User: One side of this target shows an aspartate at the end of a helix, right beside a cysteine-proline loop. What would a nanobody need in order to hold on there? The target is the phosphohistidine phosphatase SixA from Methylococcaceae, possibly just one domain of it.
Target sequence: MAKTLMLLRHGKSDWEVDADDFNRPLKKRGKKAAVRIGQWMRKQKLKPGLIVTSPAVRAQTTAERASEALGFAGAEIIRDQRLYEAELADFKAVLSDCPADIGRILLVGHNPGLETLLHYLVAGIEMPDDGKLLATATLAVLTMPSDWTELNEHCAKLVSITRASSLS
Starting nanobody sequence: QVQLVETGGGLVQAGGSLRLSCAASGNSLNNNIVGWFRQAPGKQRELVAAIYRRGSTSYADSVKGRFTISRDNTKGSVYLQMNSLKPEDTAVYYCAALLRADPDRYRLYWGRGTQVTVSS

Predicted starting complex, target first:
Amino acid sequence: MAKTLMLLRHGKSDWEVDADDFNRPLKKRGKKAAVRIGQWMRKQKLKPGLIVTSPAVRAQTTAERASEALGFAGAEIIRDQRLYEAELADFKAVLSDCPADIGRILLVGHNPGLETLLHYLVAGIEMPDDGKLLATATLAVLTMPSDWTELNEHCAKLVSITRASSLS
Amino acid sequence: QVQLVETGGGLVQAGGSLRLSCAASGNSLNNNIVGWFRQAPGKQRELVAAIYRRGSTSYADSVKGRFTISRDNTKGSVYLQMNSLKPEDTAVYYCAALLRADPDRYRLYWGRGTQVTVSS
Repeated sequence: MAKTLMLLRHGKSDWEVDADDFNRPLKKRGKKAAVRIGQWMRKQKLKPGLIVTSPAVRAQTTAERASEALGFAGAEIIRDQRLYEAELADFKAVLSDCPADIGRILLVGHNPGLETLLHYLVAGIEMPDDGKLLATATLAVLTMPSDWTELNEHCAKLVSITRASSLS
Repeated sequence: QVQLVETGGGLVQAGGSLRLSCAASGNSLNNNIVGWFRQAPGKQRELVAAIYRRGSTSYADSVKGRFTISRDNTKGSVYLQMNSLKPEDTAVYYCAALLRADPDRYRLYWGRGTQVTVSS
């Protein structure tokens, strides 16, 4: 039975705040973009069975706002440090640690890790005209193999990439 | 329906040890992600240790080397062995487990907590 992986890059962060990288917050428009993605996911019936986020403030806030918009107000979101500055091996470990029978997972994280993972999982991705495969607040939806531990190169099919900025 | 119950808390002298236990009513905790959290008065609840579905573990820096999380698959329980306890370890300790909430999703379920007090 096929599984669904959703990859969400955090919303636009606020570089004008004097904070270290881990604590850099979202801009107002970044928070709004997260809400729009969550609303779109709800309309598309893309309700995840589990949300796992980088604990960095901008990623965690993105996950929280999207979850609220999905109808997950007060929903449990798992914070996993391995998604902060993640490499391919980190993503594999996180997914392997998820419940084996979960059908849909939303990961919220950062570039370049998310783009690296996406290129690893899906062959022949067409780059958008502006070269930004996963802009901030962009959701990729993938059809995955039936086993979260079998994350082989090009094992997935891309269903969609949706930018919050393209939603009305 | 699922209730998590923490046991093993109490008063202990600095340098001493305690073993906390977490069990679920009506469910085994085998193959579940389980975490121990703690909350001192006036502080935010913080993750102390986690054991993942496939048996890997993680620890907060403040307890690494002193605390060990483990699983007893026979009893379906999860333990936190706390050694070399310090007064700053004083807190209410909570077990949390990632359990199936409905056919489509998992959520974290929390116990009511157990008090650990470390006297100097």

Advisor: That aspartate is target Asp97, and the loop after it carries Cys98, Pro99 and Asp101. Next to them lie strand residues Glu76, Ile78 and Arg79, so the site mixes acidic, basic and greasy patches. In the starting model, the binder's CDR2 covers the Asp97 end, while its CDR3 reaches the loop and the strands. Binder numbers simply count along the chain. Structures and outcomes here are all computed, not measured, so read every statement about binding as a model's prediction. The starting design is the first reference.

User: Begin in CDR2. What does Arg53 to Asn do, trading a long charged side chain for a short neutral one?

Advisor: Predicted affinity decreases, and the reference stays as it is. Binder Arg53 uses its side chain to hydrogen-bond the backbone of target Ser96 and Cys98, and it lies against Asp97, Pro99 and Ala100. The model gives no dependable placement for Asn53. A likely reason is reach: asparagine is shorter and has no positive charge to offer Asp97.

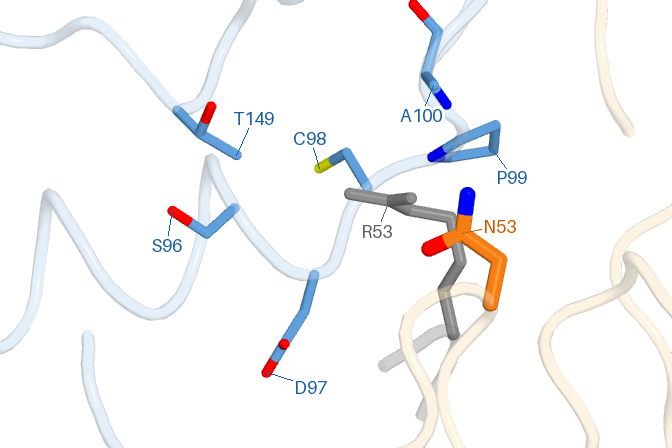
Arg53 to Asn in close-up, with the old side chain gray, the new one orange and target residues including Ser96, Asp97, Cys98 and Pro99 blue. The close-ups each come from a single predicted structure, whose polar contacts are dashed; the text counts only contacts that most of the models share.

User: Now CDR3. How does Tyr106 to Asn fare against the same reference?

Advisor: This substitution is predicted to be deleterious, so it is not carried forward. Binder Tyr106 rests on target Pro99, Asp101 and Ile102, hydrogen-bonds Asp101, and pairs backbone to backbone with Gly49. The contacts of Asn106 can't be read with confidence. Asparagine is polar but has no aromatic ring, which probably leaves Pro99 and Ile102 poorly covered.

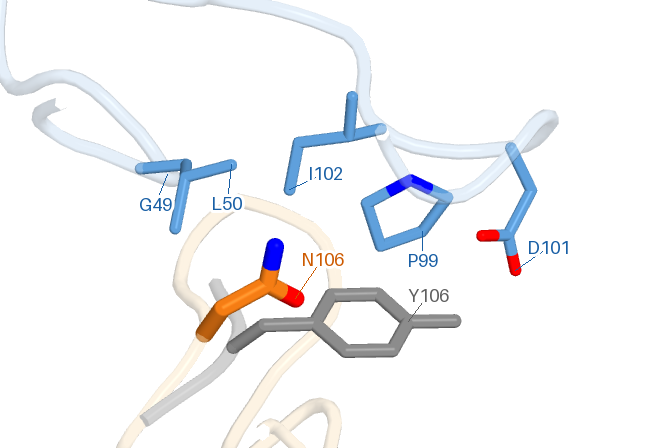
Tyr106 to Asn, with the variant laid onto the earlier design's pose, near target Gly49, Pro99, Asp101 and Ile102.

User: Next door is Arg105. What about Arg105 to Lys, which keeps the positive charge?

Advisor: The predicted effect is negative, and the reference is unchanged. Arg105 of the binder sits against target Gly49 and Phe72, and the model is unsure where Lys105 goes. Keeping the charge evidently isn't enough in this prediction. Lysine lacks arginine's flat, broad end group, which may matter beside Phe72, but that is a tentative reading.

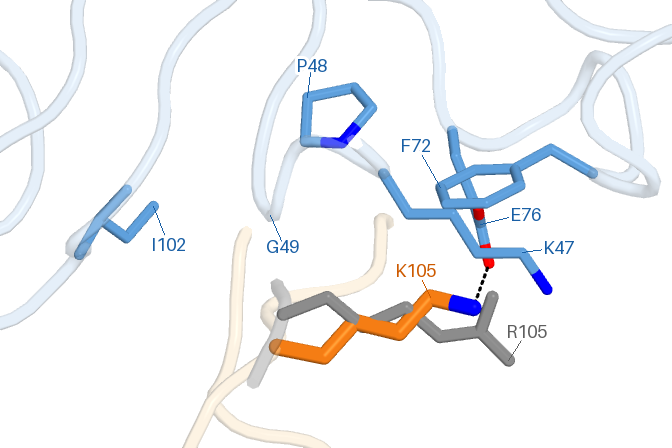
Arg105 to Lys beside target residues including Lys47, Gly49, Phe72 and Glu76.

User: Back to position 106, then. Does Tyr106 to Val do the job with a greasy side chain instead of a polar one?

Advisor: It is expected to hurt, so Tyr106 remains in the reference. The tyrosine's contacts with target Pro99, Ile102 and Asp101 are again the ones at stake, and Val106 has no reliable modelled position. Valine is hydrophobic, but it is small and can't hydrogen-bond Asp101 through its side chain. Neither polarity alone nor greasiness alone seems to replace tyrosine.

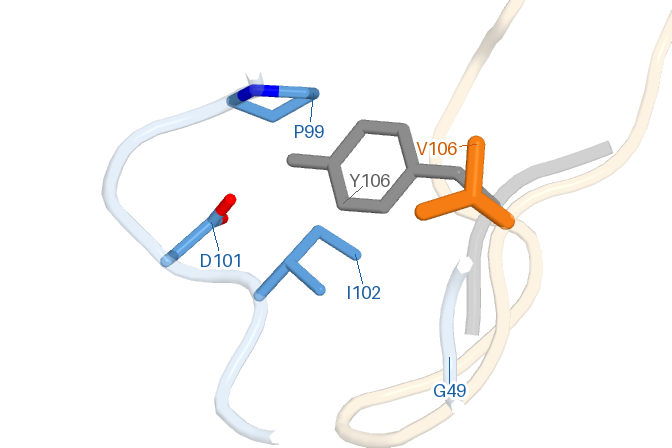
Tyr106 to Val in close-up, with target Gly49, Pro99, Asp101 and Ile102.

User: And a second try at 105: Arg105 to Asn, which drops both the charge and much of the length?

Advisor: Predicted affinity increases, and this version becomes the new reference. The arginine's contacts with target Gly49 and Phe72 disappear, leaving Asn105 with only a slight touch on Gly74. Other parts of the binder change too: Phe37 and Leu47 now lie against target Arg79, Tyr52 gains a hydrogen bond to Asp80, and Tyr106 gives up its backbone pairing with Gly49. One inference is that a smaller, neutral residue lets the binder settle differently, with more of its framework in use.

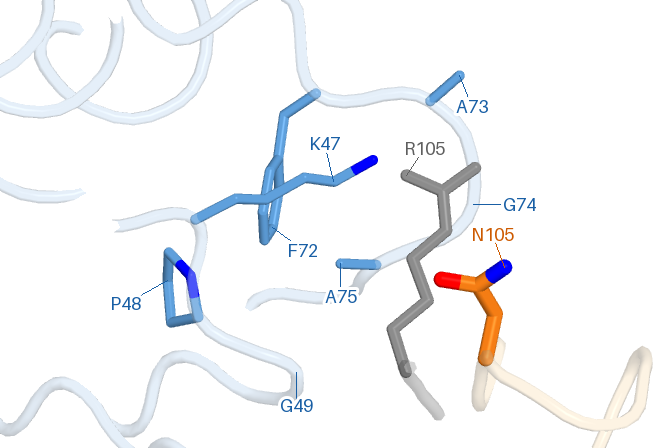
Arg105 to Asn near target residues including Gly49, Phe72, Gly74 and Ala75.

User: With Asn105 in place, what happens in CDR2 on Arg54 to Asn?

Advisor: Predicted affinity is much lower, and the substitution is dropped. In the reference, binder Arg54 lies against target Ser96, and its backbone hydrogen-bonds Asp97. No trustworthy contacts emerge for Asn54. Asparagine has neither the length nor the positive charge of arginine, and both plausibly matter next to an aspartate.

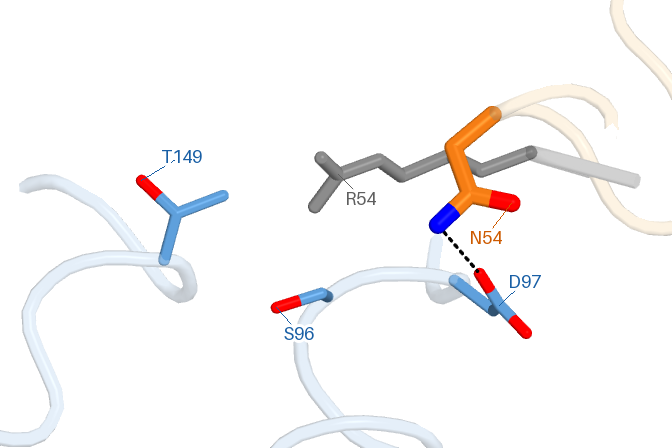
Arg54 to Asn beside target Ser96, Asp97 and Thr149.

User: Position 106 once more: Tyr106 to Thr, which keeps a hydroxyl but loses the ring?

Advisor: It is predicted to be strongly deleterious, so the reference keeps its tyrosine. In this reference Tyr106 covers target Pro99 and Ile102 and hydrogen-bonds Asp101. Thr106 can't be placed with any certainty. A hydroxyl on a short side chain appears to be a poor stand-in, which fits the Asn and Val results: each of the three lacks the large aromatic ring.

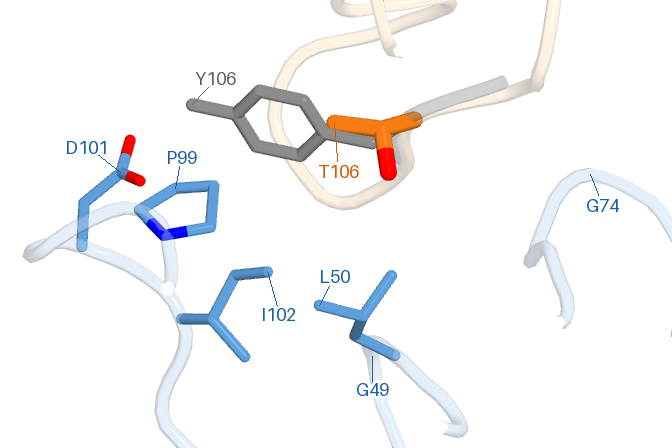
Tyr106 to Thr, with the variant laid onto the earlier design's pose, near target residues including Pro99, Asp101 and Ile102.

User: There is another tyrosine in CDR2. What does Tyr52 to Met do?

Advisor: This one is expected to hurt badly, and it goes no further. Binder Tyr52 hydrogen-bonds target Asp80 and lies across Asp80, Arg82 and Asp97. The modelled location of Met52 is too uncertain to interpret. Methionine can fill space, but it has no hydroxyl and no ring, so it probably suits this charged neighborhood less well.

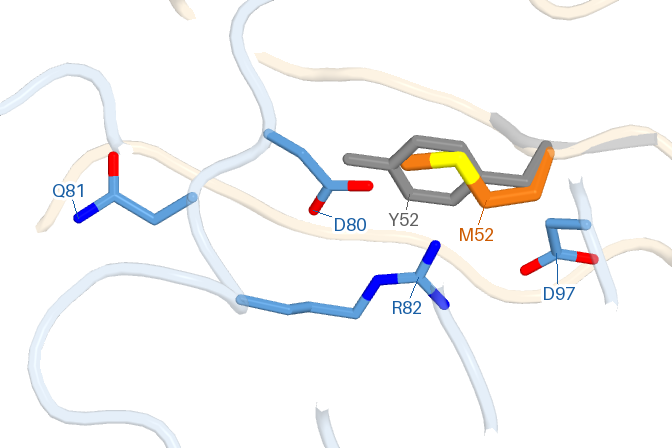
Tyr52 to Met, with the variant laid onto the earlier design's pose, near target Asp80, Gln81, Arg82 and Asp97.

User: At the far end of CDR3, how about Leu108 to Tyr, a larger side chain with a polar tip?

Advisor: The predicted effect is strongly negative, and the reference holds. Leu108 of the binder sits on target Glu76 and Ile78, and its backbone hydrogen-bonds Glu76. For Tyr108 the model reaches no clear arrangement. Size is the likeliest problem: a compact greasy side chain matches Ile78, and a bulky ring may not fit in the same space.

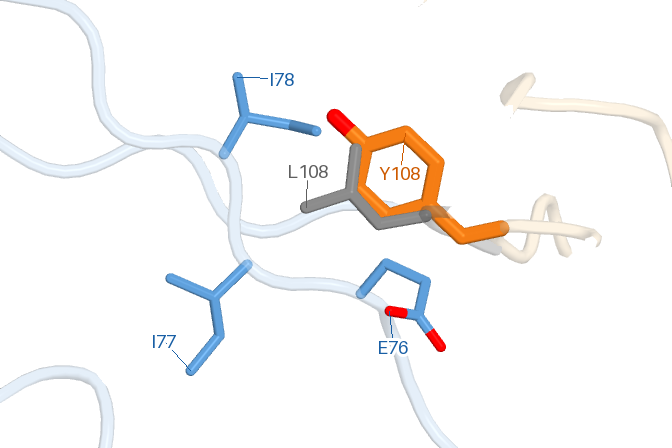
Leu108 to Tyr beside target Glu76, Ile77 and Ile78.

User: CDR1 hasn't come up yet. What about Ile33 to Gln, greasy to polar?

Advisor: Predicted affinity is far higher, so Gln33 joins Asn105 in the reference. The local contacts are thin, though. Ile33 only grazes target Asp97, and Gln33 only grazes Ile78 and Arg79. Elsewhere, binder Arg54 now lies against Asp97, while Ser56 loses its hydrogen bond to that same residue. A polar side chain may be more at ease near these charged groups, but the contacts don't account for so large a gain.

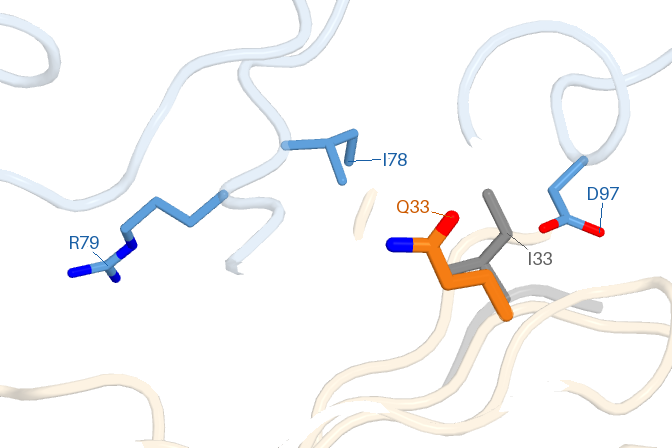
Ile33 to Gln in close-up, with target Ile78, Arg79 and Asp97.

User: Try a CDR3 residue that points elsewhere: Asp102 to Ser, removing a negative charge?

Advisor: It is predicted to be beneficial, and Ser102 enters the reference. Neither Asp102 nor Ser102 has a steady contact with the target, so any benefit must be indirect. Around it, binder Ser56 regains its hydrogen bond to target Asp97, and Leu108 no longer lies against Glu76. Losing a negative charge near an interface with several target acids could help, but the contacts don't establish that.

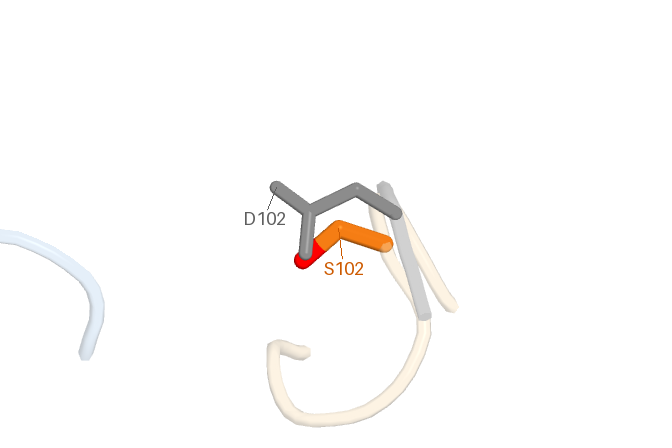
Asp102 to Ser in close-up, where no target residue is near enough to be drawn.

User: Since Ser56 keeps turning up, what does Ser56 to Ala do?

Advisor: Its predicted effect is close to neutral, so the reference keeps serine. Ser56 in the binder hydrogen-bonds target Arg82 and Asp97, whereas Ala56 merely brushes both. Alanine can't make those side-chain bonds, yet the prediction hardly moves. The bonds apparently add little here, perhaps because stronger neighbors already hold this region.

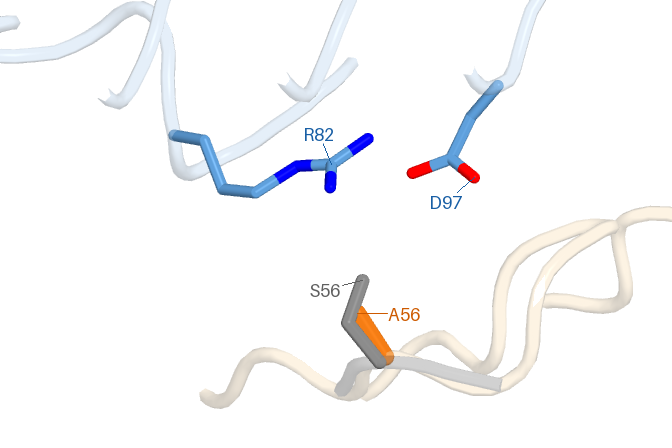
Ser56 to Ala beside target Arg82 and Asp97.

User: Two positions along is Ser58. Would Ser58 to Gln, with its longer side chain, change anything?

Advisor: Yes, predicted affinity falls sharply, and the substitution is rejected. Ser58 touches target Gln81 and Arg82 only lightly, and Gln58 keeps just a light touch on Gln81. The larger change lies elsewhere. Binder Phe37, Arg45 and Leu47 all lose their contacts with target Arg79, while Asn105 and Tyr106 pick up Gly49, and Tyr106 also gains packing on Asp101. The added bulk may push the binder off Arg79, and the new contacts don't make up for it in the prediction.

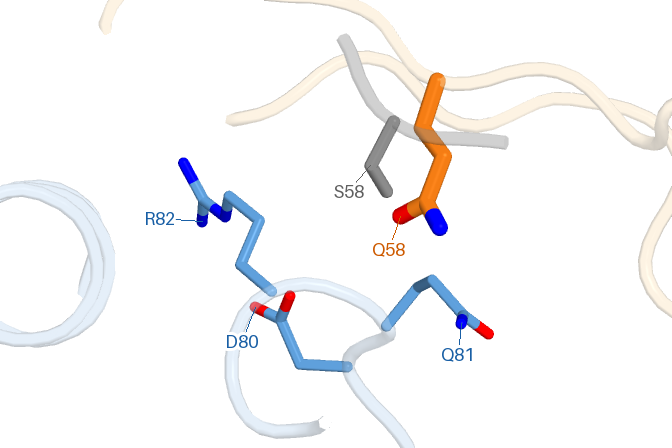
Ser58 to Gln in close-up, with target Asp80, Gln81 and Arg82.

User: What about the charged residue near the end of CDR3, Arg107 to Ser?

Advisor: Predicted affinity is lower, and Arg107 stays. The arginine lies along target Glu76, while Ser107 scarcely reaches it. Binder Ser56 also loses its hydrogen bond to Asp97. Opposite charges offer a simple explanation: serine is short and neutral, so it gives Glu76 little to pair with.

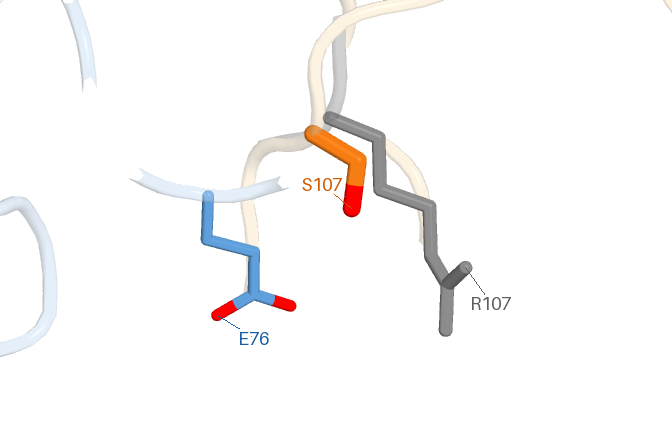
Arg107 to Ser beside target Glu76.

User: And its neighbor, with Leu108 to Asp?

Advisor: That substitution is predicted to be highly deleterious, leaving the reference as it was. Leu108 of the binder covers target Ile78, and Asp108 has no contacts the model can vouch for. An acidic side chain is a poor match for a greasy isoleucine, and Glu76 close by probably makes a negative charge still less welcome.

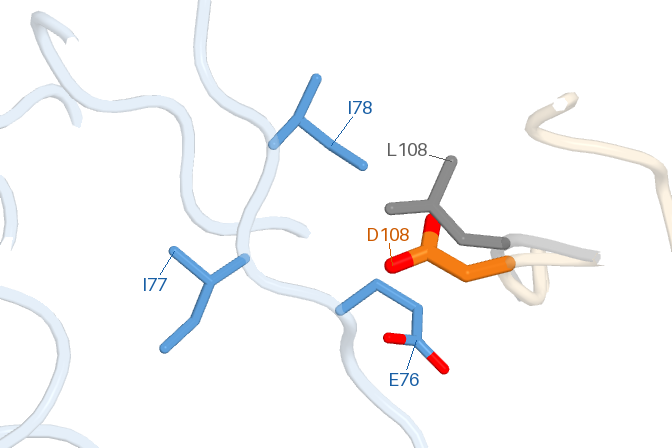
Leu108 to Asp, with the variant laid onto the earlier design's pose, near target Glu76, Ile77 and Ile78.

User: Position 58 can also go smaller. What does Ser58 to Gly do?

Advisor: It too is expected to hurt a great deal, so serine remains. The light touches of Ser58 on target Gln81 and Arg82 vanish with Gly58. Such slight contacts hardly explain so large a drop. Glycine makes a chain more flexible, so a looser CDR2 is one possible cause.

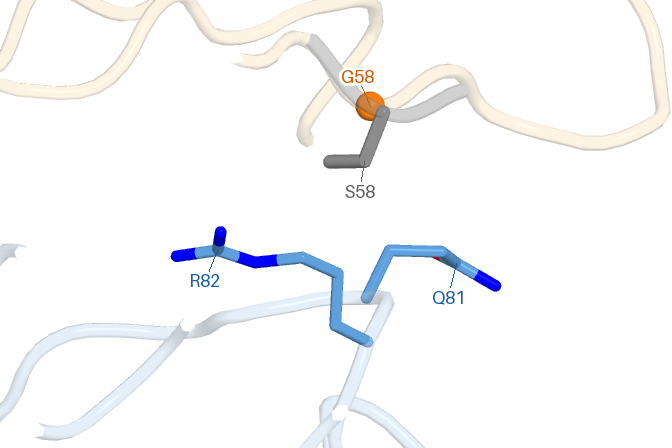
Ser58 to Gly beside target Gln81 and Arg82.

User: Then Arg107 to Lys, keeping the positive charge at that position?

Advisor: This is predicted to be about neutral, and the reference is retained. Lys107 lies against target Glu76 just as Arg107 does. Together with the loss seen for serine, this suggests that a long, positively charged side chain is what counts here, more than arginine in particular.

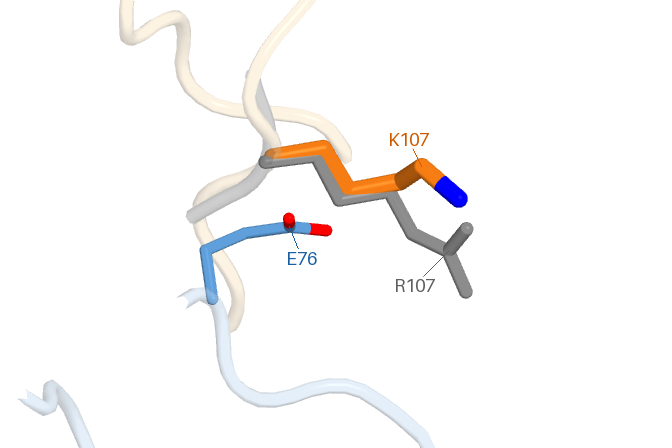
Arg107 to Lys in close-up with target Glu76.

User: So which design comes out on top, and how does it compare with the start?

Advisor: The best is the reference carrying Ile33 to Gln, Asp102 to Ser and Arg105 to Asn. Its predicted affinity is far higher than the starting design's, and its modelled interface is confident, though whether it really binds is unknown.
Best design sequence: QVQLVETGGGLVQAGGSLRLSCAASGNSLNNNQVGWFRQAPGKQRELVAAIYRRGSTSYADSVKGRFTISRDNTKGSVYLQMNSLKPEDTAVYYCAALLRASPDNYRLYWGRGTQVTVSS

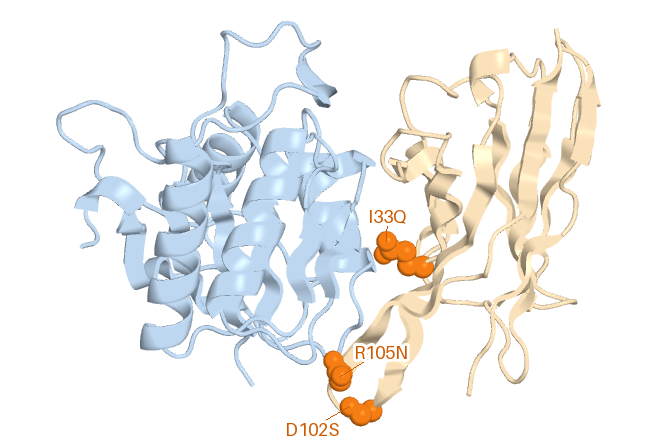
The whole complex, with the target pale blue, the binder pale orange, and the changed side chains Gln33, Ser102 and Asn105 as orange spheres.

User: What does this target want from a binder, then?

Advisor: The predictions favor long, positive side chains facing the target's acids. Binder Arg53 and Arg54 work around Asp97, where asparagine is predicted to be worse at either position. Arg107 faces Glu76, and lysine serves about as well there, but serine doesn't. Arg100 forms a salt bridge with Asp101 in the model, though no substitution tests it.

They also favor tyrosine at two places. Tyr106 covers Pro99 and Ile102 while bonding Asp101, and asparagine, valine and threonine all fall short. Tyr52 serves Asp80, Arg82 and Asp97 better than methionine does. At 108, keep a compact greasy residue over Ile78, since both tyrosine and aspartate are predicted to cost a lot.

Some positions matter without much contact. Serine at 58 is preferred over both a larger glutamine and a smaller glycine. Glutamine at 33 and serine at 102 are predicted to help, for reasons the contacts leave open. At 105, asparagine beats arginine, while lysine does worse, so a positive charge is not an asset everywhere. Ser56 looks tolerant, at least of alanine.

What to avoid, on these predictions, is shortening the arginines at 53, 54 and 107, removing the rings at 52 and 106, putting bulk or negative charge at 108, and disturbing 58. The framework contacts of Phe37, Arg45 and Leu47 with target Arg79 also seem worth protecting: they are lost with glutamine at 58, although that round can't show how much of the drop is due to them.